# A minibinder against Fervidobacterium nodosum nucleoside diphosphate kinase

The target is nucleoside diphosphate kinase from Fervidobacterium nodosum.

Target sequence: MERTFVILKPNAVRRGLVGEILKRFEQRGIKIVGLKFLKMTREQAEKLYEPHKGKQFYDELLEFMLSGPIVAVILEAPRCLELVRHIVGATDPLKAEAGSIRGEFALTVTKNLIHASDSTDNFIRESSIFFSPSEIIDYYLDVQDDI

Starting binder sequence: SLEAQRANLIARIAFQEGVLAETERNVANGNPEAEYGTEEQLEIAQDIVRFLREELARVRALL

A model of the two together, with the target as the first chain:
Amino acid sequence: MERTFVILKPNAVRRGLVGEILKRFEQRGIKIVGLKFLKMTREQAEKLYEPHKGKQFYDELLEFMLSGPIVAVILEAPRCLELVRHIVGATDPLKAEAGSIRGEFALTVTKNLIHASDSTDNFIRESSIFFSPSEIIDYYLDVQDDI
Amino acid sequence: SLEAQRANLIARIAFQEGVLAETERNVANGNPEAEYGTEEQLEIAQDIVRFLREELARVRALL
């Protein structure tokens, strides 16, 4: 079992998409093992985006991420890093008819609503900003024994 | 004032659109698959422009 870290960004929360996004993970059999609804502190935002300090977009990035509450999530599944990044990036409509475009809910908008860790090292670094070990919960999914 | 907020947002959008365009060029000209931060930087620049445009729309709706 592998873990990854996800943030539902302030725009996802403001648009009321939290339930829809979490549903996408659960429908794939991915276990939620940490879940927090919070307003990021400036210190947390600075730690999260430390690799980008000094970039021309840095101050605006902090302003965006501090603009409203987020949902911080730890997910667990086999090959979870790859699986979650695929779900986040897998946004092409499957309809034969290209004309059924739904407004701003286009799947490309979903991609920009979510941060997902890109490596085990970044999972460890990023999740530790928001979660203590006691806030990560181990439990059984009913379908976990389906191998 | 709301007019001052609108003017501020317009200027910030113009600047960050320039950052986005530069980031797009860097991704197109480089090997972004070798540097994870390059793809992340593009996503960040896109997020910022979208955020500022939404803020501007909100301010305009109040004017």

All structures and outcomes here are computed predictions, untested by experiment.

## The two helices along the target's surface

Assuming the binder acquires arginine in place of Ile44, the complex is predicted to be far less stable than with the starting design, the first parent. On binder helix 2, Ile44 rests against the target's His52, Phe57 and Leu61, whereas the mutant has no reliable bound arrangement. A long, charged side chain is probably costly to bury in this largely nonpolar patch.

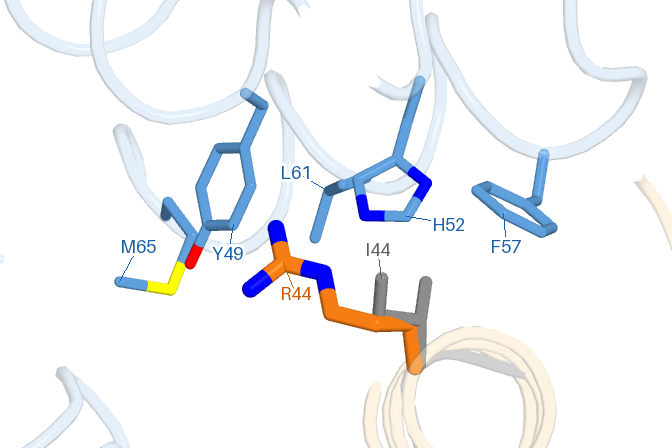
Arginine (orange) in place of binder Ile44 (gray), overlaid on the parent's pose, with target Tyr49, His52, Phe57, Leu61 and Met65 in blue. Dashes in these pictures mark polar contacts in a single prediction; the discussion ignores those that don't recur across predictions.

Once asparagine is in place of Arg12, predicted affinity is much lower. The parent's arginine reaches from helix 1 to form salt bridges with the target's Glu60 and Glu63. The mutant cannot be placed with confidence, plausibly because a short, neutral amide offers neither the reach nor the charge to pair with those acids.

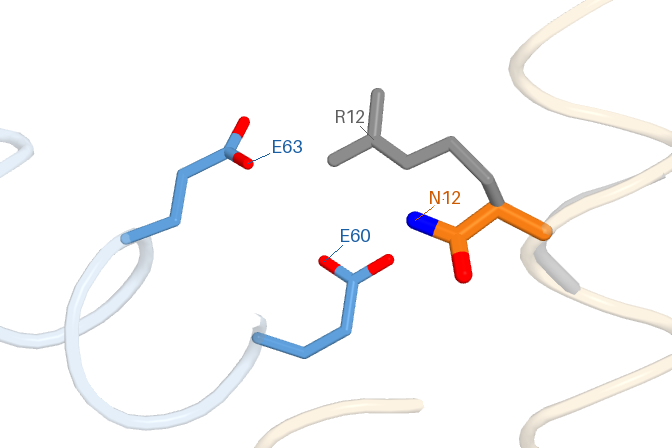
Asparagine in place of binder Arg12, overlaid on the parent's pose, beside target Glu60 and Glu63.

For binding to the target, isoleucine in place of Phe51 is predicted to be strongly detrimental. The parent's ring, on helix 2, lies against the target's Glu63, Phe64 and Ser67, while the mutant finds no convincing position. Isoleucine is also nonpolar, which suggests that size and flatness matter here as well as hydrophobicity.

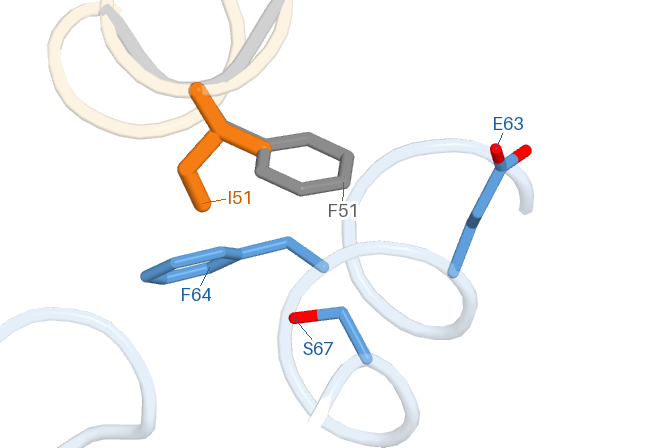
Isoleucine in place of binder Phe51, overlaid on the parent's pose, with target Glu63, Phe64 and Ser67.

If the binder takes lysine in place of Asp47, the complex is expected to be much less stable. Asp47, on helix 2, forms a salt bridge with the target's Lys9 and touches its Phe64. The mutant's placement is uncertain, and the likely cause is that reversing the charge turns attraction to Lys9 into repulsion.

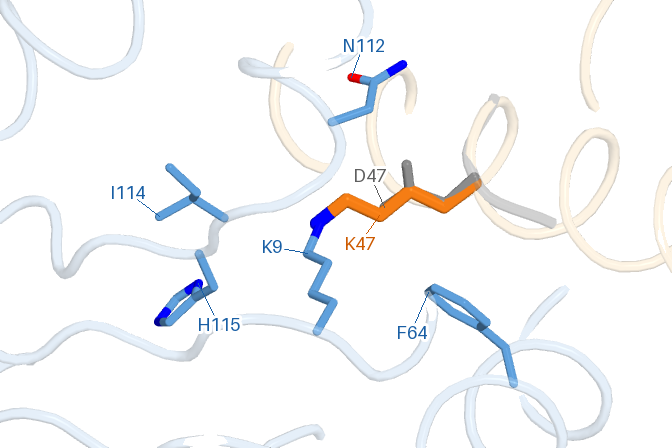
Lysine in place of binder Asp47, overlaid on the parent's pose, with target Lys9, Phe64, Asn112, Ile114 and His115.

With valine in place of Ile44, computed affinity is lower. Valine keeps the contacts with the target's Phe57 and Leu61 but, being one carbon smaller, no longer reaches its His52. The chemistry seems suitable, with too little bulk to fill the site.

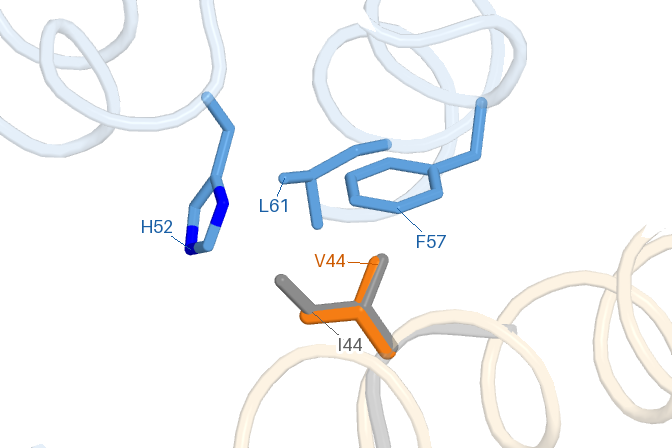
Valine in place of binder Ile44, with target His52, Phe57 and Leu61.

Phenylalanine in place of Ile44 is highly detrimental to predicted binding. The ring touches the target's His52, Phe57 and Leu61, as isoleucine does, and also reaches its Tyr49, while binder Glu43 gains a contact with target Lys111. These added contacts do not explain the loss. One possibility is that the rigid ring is too large to sit comfortably.

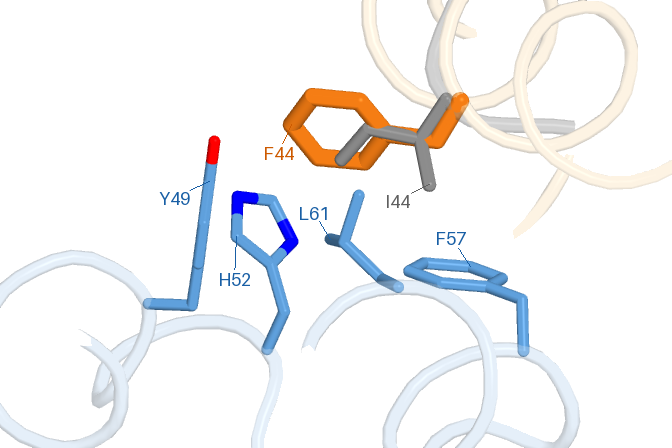
Phenylalanine in place of binder Ile44, with target Tyr49, His52, Phe57 and Leu61.

## Around the target's Lys55 to Glu63

Should the binder acquire lysine in place of Gln16, the complex is predicted to be less stable. On helix 1, simple packing against target Glu60 becomes a salt bridge, and binder Glu43 gains another with target Lys9. However, binder Leu52 loses its contact with Glu60. The new ion pairs may not repay the lost packing and the cost of stripping water from the charges.

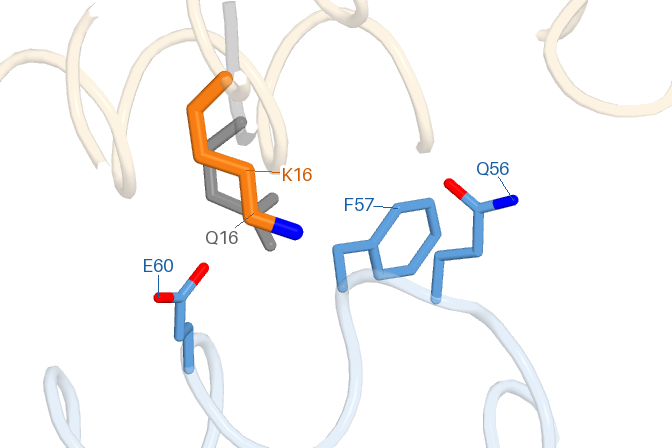
Lysine in place of binder Gln16, with target Gln56, Phe57 and Glu60.

Once the sequence has histidine in place of Arg12, affinity is expected to be far lower. The parent's salt bridges to target Glu60 and Glu63 give way to a poorly defined complex. Histidine is shorter than arginine and mostly uncharged at neutral pH, so it probably shares the shortcomings of asparagine.

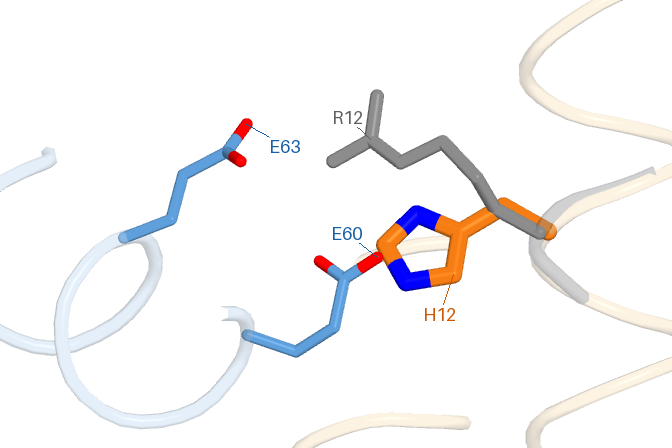
Histidine in place of binder Arg12, overlaid on the parent's pose, beside target Glu60 and Glu63.

For binding to the target, histidine in place of Gln41 is predicted to be beneficial. This helix 2 residue keeps its contact with target Phe57 and now also leans on target Lys55. Elsewhere, binder Gln16 meets Phe57, and binder Glu35 gains a backbone hydrogen bond to Lys55. The flat ring may help the neighbouring parts of the binder settle onto this stretch. This mutant becomes the parent.

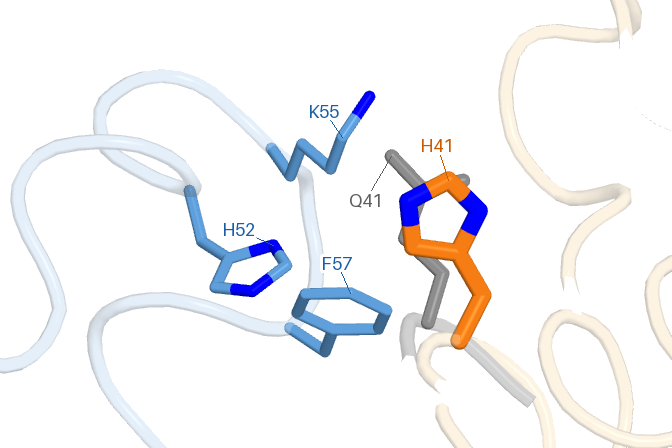
Histidine in place of binder Gln41, with target His52, Lys55 and Phe57.

Assuming this new parent acquires glutamate in place of Arg12, the modelled complex is far less stable. No dependable binding geometry emerges. Where arginine pairs with the target's Glu60 and Glu63, the mutation adds another acid, presumably replacing those salt bridges with repulsion.

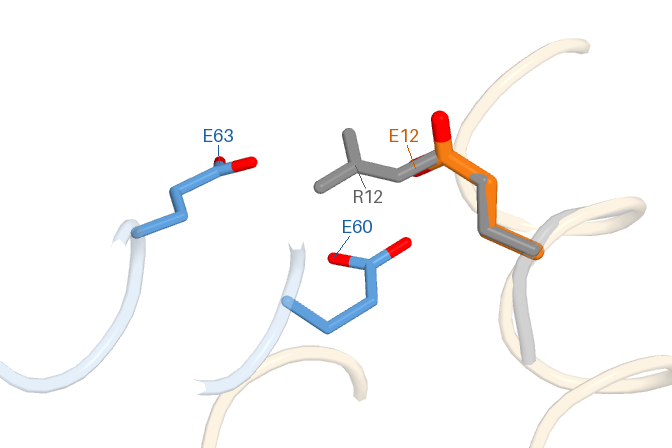
Glutamate in place of binder Arg12, overlaid on the parent's pose, beside target Glu60 and Glu63.

With glutamine in place of Tyr36, predicted affinity is lower. From the binder's loop, tyrosine covers the target's Lys55, Gln56 and Phe57 and hydrogen bonds to both the side chain and the backbone of Gln56. Glutamine keeps all of this except the bond to the backbone. Binder Val19 gains a contact with Gln56, but binder Gln16 and Asp47 lose theirs with target Phe57 and Phe64, respectively. Tyrosine's reach and rigidity probably help seat the loop.

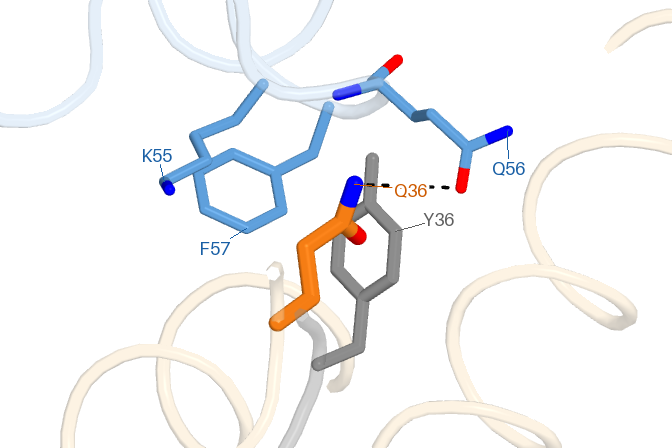
Glutamine in place of binder Tyr36, with target Lys55, Gln56 and Phe57.

## Helix 2 against the target's Phe57 to Ser67

Serine in place of Phe51 is predicted to be very detrimental to binding. The mutant has no well-defined position on the target. A small hydroxyl side chain is unlikely to cover the surface that the ring occupies on target Glu63, Phe64 and Ser67.

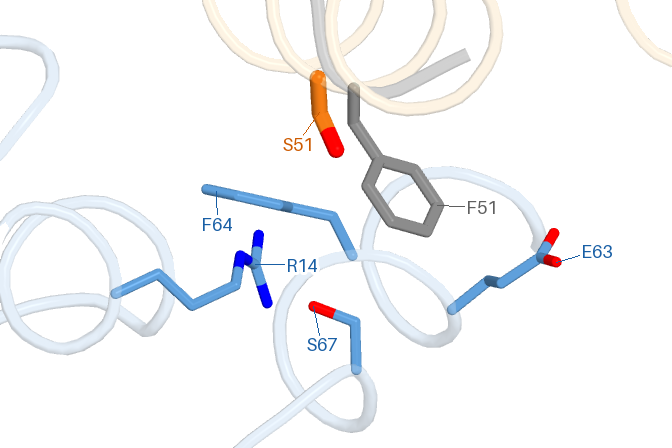
Serine in place of binder Phe51, with target Arg14, Glu63, Phe64 and Ser67.

If the binder instead carries histidine in place of Phe51, the complex is expected to be much less stable. Histidine still touches target Phe64 but loses Glu63 and Ser67, and the backbone hydrogen bond between binder Glu35 and target Lys55 also disappears. A flat ring is apparently insufficient when it is smaller and more polar.

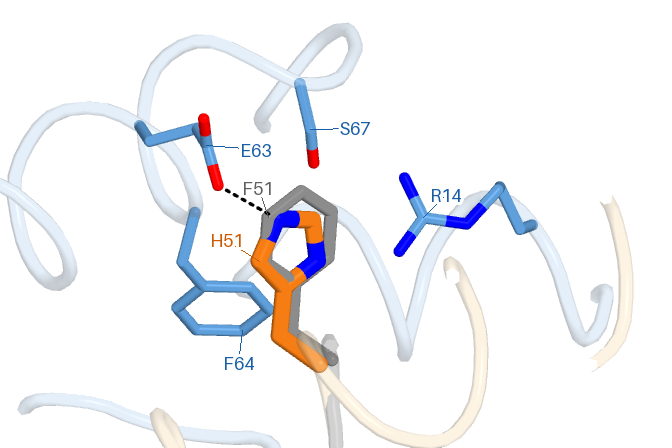
Histidine in place of binder Phe51, with target Arg14, Glu63, Phe64 and Ser67.

Once leucine is in place of Phe51, computed affinity falls steeply. The mutant's placement is too uncertain to show any counterpart to the ring's contacts with target Glu63, Phe64 and Ser67. As with isoleucine, a branched hydrocarbon seems a poor substitute for a broad aromatic face.

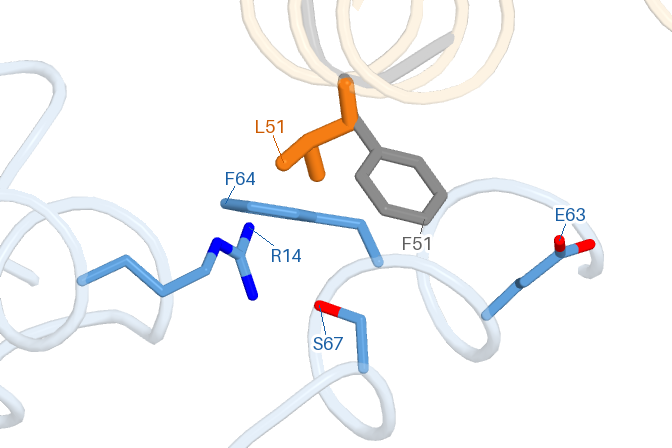
Leucine in place of binder Phe51, overlaid on the parent's pose, with target Arg14, Glu63, Phe64 and Ser67.

For predicted binding, valine in place of Ile48 is beneficial. The smaller side chain stays against the target's Glu60 and Leu61 and gives up its Phe57. Binder Val19 gains a contact with target Gln56, while binder His41 loses the one with target Lys55. The contacts alone do not explain the gain, though less bulk may let the helices settle more comfortably. Val48 joins His41 in the parent.

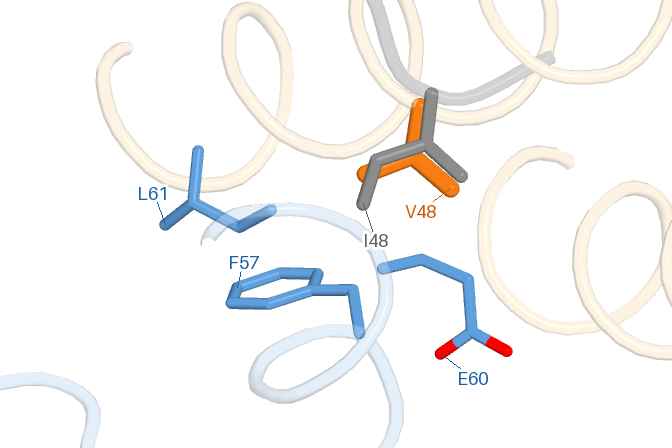
Valine in place of binder Ile48, with target Phe57, Glu60 and Leu61.

Assuming the updated parent takes glutamine in place of Phe51, the complex is predicted to be far less stable. No trustworthy bound structure results. A flexible, polar amide probably cannot reproduce the ring's packing against target Glu63, Phe64 and Ser67, in keeping with the other mutations at this position.

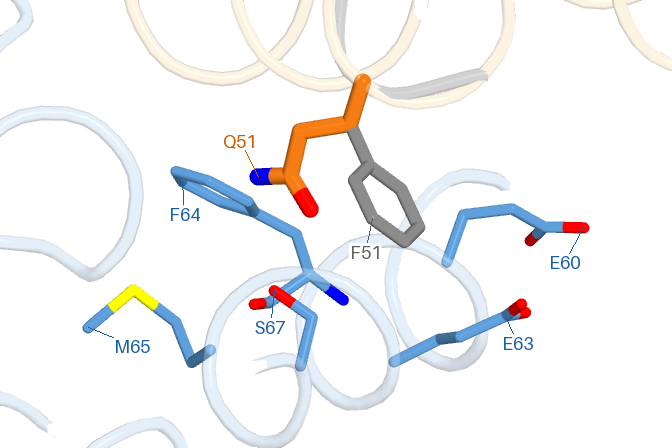
Glutamine in place of binder Phe51, overlaid on the parent's pose, with target Glu60, Glu63, Phe64, Met65 and Ser67.

## The periphery and centre of the interface

With valine in place of Phe15, predicted affinity is higher. Phenylalanine on helix 1 lies against target Gln56, which valine only grazes. Binder His41 regains its contact with target Lys55, and binder Arg58 is no longer close to the like-charged target Arg14. The benefit may come from these indirect shifts, with little lost by removing a large ring from a polar neighbour. Val15 is carried forward in the parent.

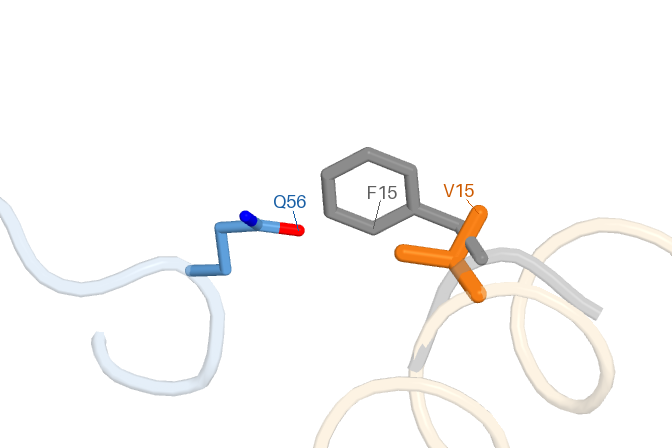
Valine in place of binder Phe15, beside target Gln56.

For binding to the target, glutamate in place of Gln5 is predicted to be about neutral. Neither side chain, early in helix 1, makes a lasting contact with the target. Elsewhere, binder Asp47 gains a hydrogen bond to target Asn112, while binder Arg50 comes near the like-charged target Arg15, changes that may offset each other. The parent keeps Gln5.

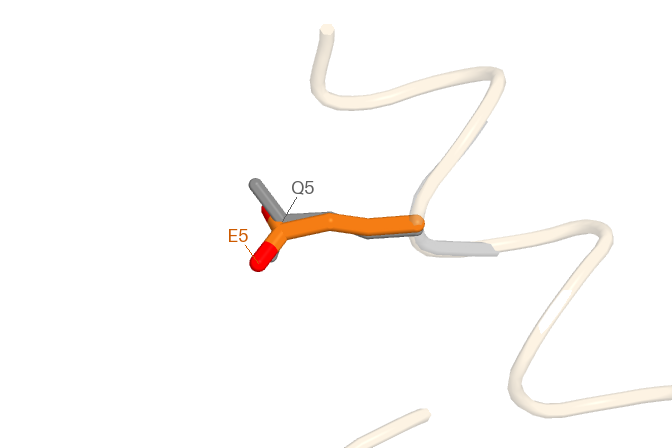
Glutamate in place of binder Gln5, with no target residue near enough to be drawn.

Should the current parent acquire phenylalanine in place of Ile44, the modelled complex is again far less stable. The ring adds target Tyr49 to the contacts with His52, Phe57 and Leu61. Meanwhile, binder Gln16 parts from target Phe57, binder His41 parts from target Lys55, and binder Gln46 loses its hydrogen bond to target Asn112. Binder Arg58 also returns to the vicinity of target Arg14. Such scattered changes suggest that excess bulk here displaces the rest of the interface.

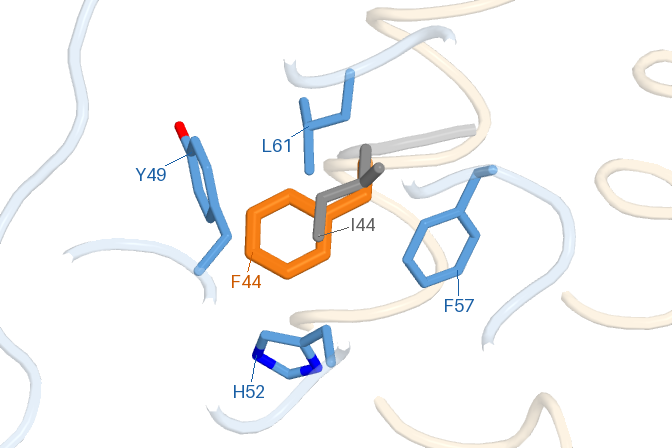
Phenylalanine in place of binder Ile44, with target Tyr49, His52, Phe57 and Leu61.

## The whole interface

The best design overall has valine in place of Phe15, histidine in place of Gln41 and valine in place of Ile48. It is predicted to bind far better than the starting design, and its interface is modelled with confidence.

Final binder sequence: SLEAQRANLIARIAVQEGVLAETERNVANGNPEAEYGTEEHLEIAQDVVRFLREELARVRALL

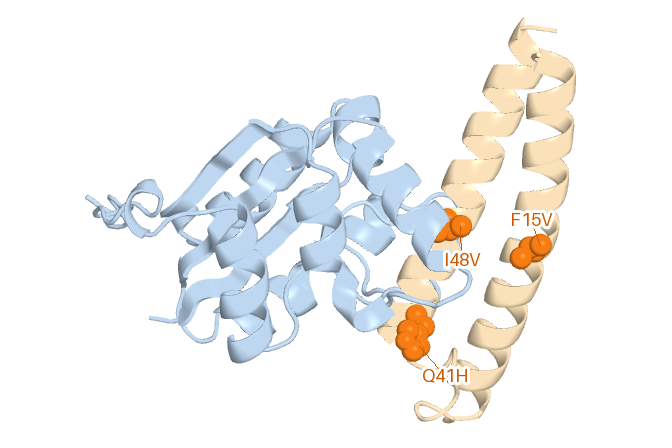
The final complex, with the target in pale blue, the binder in pale orange and the changed side chains Val15, His41 and Val48 as orange spheres.

The predictions favor a binder anchored by closely fitted nonpolar side chains on helix 2. Position 44 does best with isoleucine against the target's His52, Phe57 and Leu61, where valine appears too small and phenylalanine too large. Position 51 calls for phenylalanine against the target's Glu63, Phe64 and Ser67, as every replacement tried is far worse. Between them, position 48 prefers valine to isoleucine.

Around this core, the predictions favor complementary charges: arginine at binder position 12 for the target's Glu60 and Glu63, and aspartate at 47 for its Lys9. The target's Lys55 to Phe57 stretch is best served by tyrosine at binder position 36 and histidine at 41, with glutamine at 16 and the compact valine at 15. In the final model, binder Glu40 also hydrogen bonds to target His52, and binder Glu43 pairs with target Lys9 and Arg102, though no mutant tests either position.

The changes to avoid, on these predictions, are charge or aromatic bulk at binder position 44, loss of the phenyl ring at 51, a shorter neutral or acidic residue at 12, and a positive charge at 47. Added contacts are an unreliable guide, since lysine at 16 and phenylalanine at 44 both gain interactions yet lower predicted affinity, while smaller side chains at 15 and 48 raise it.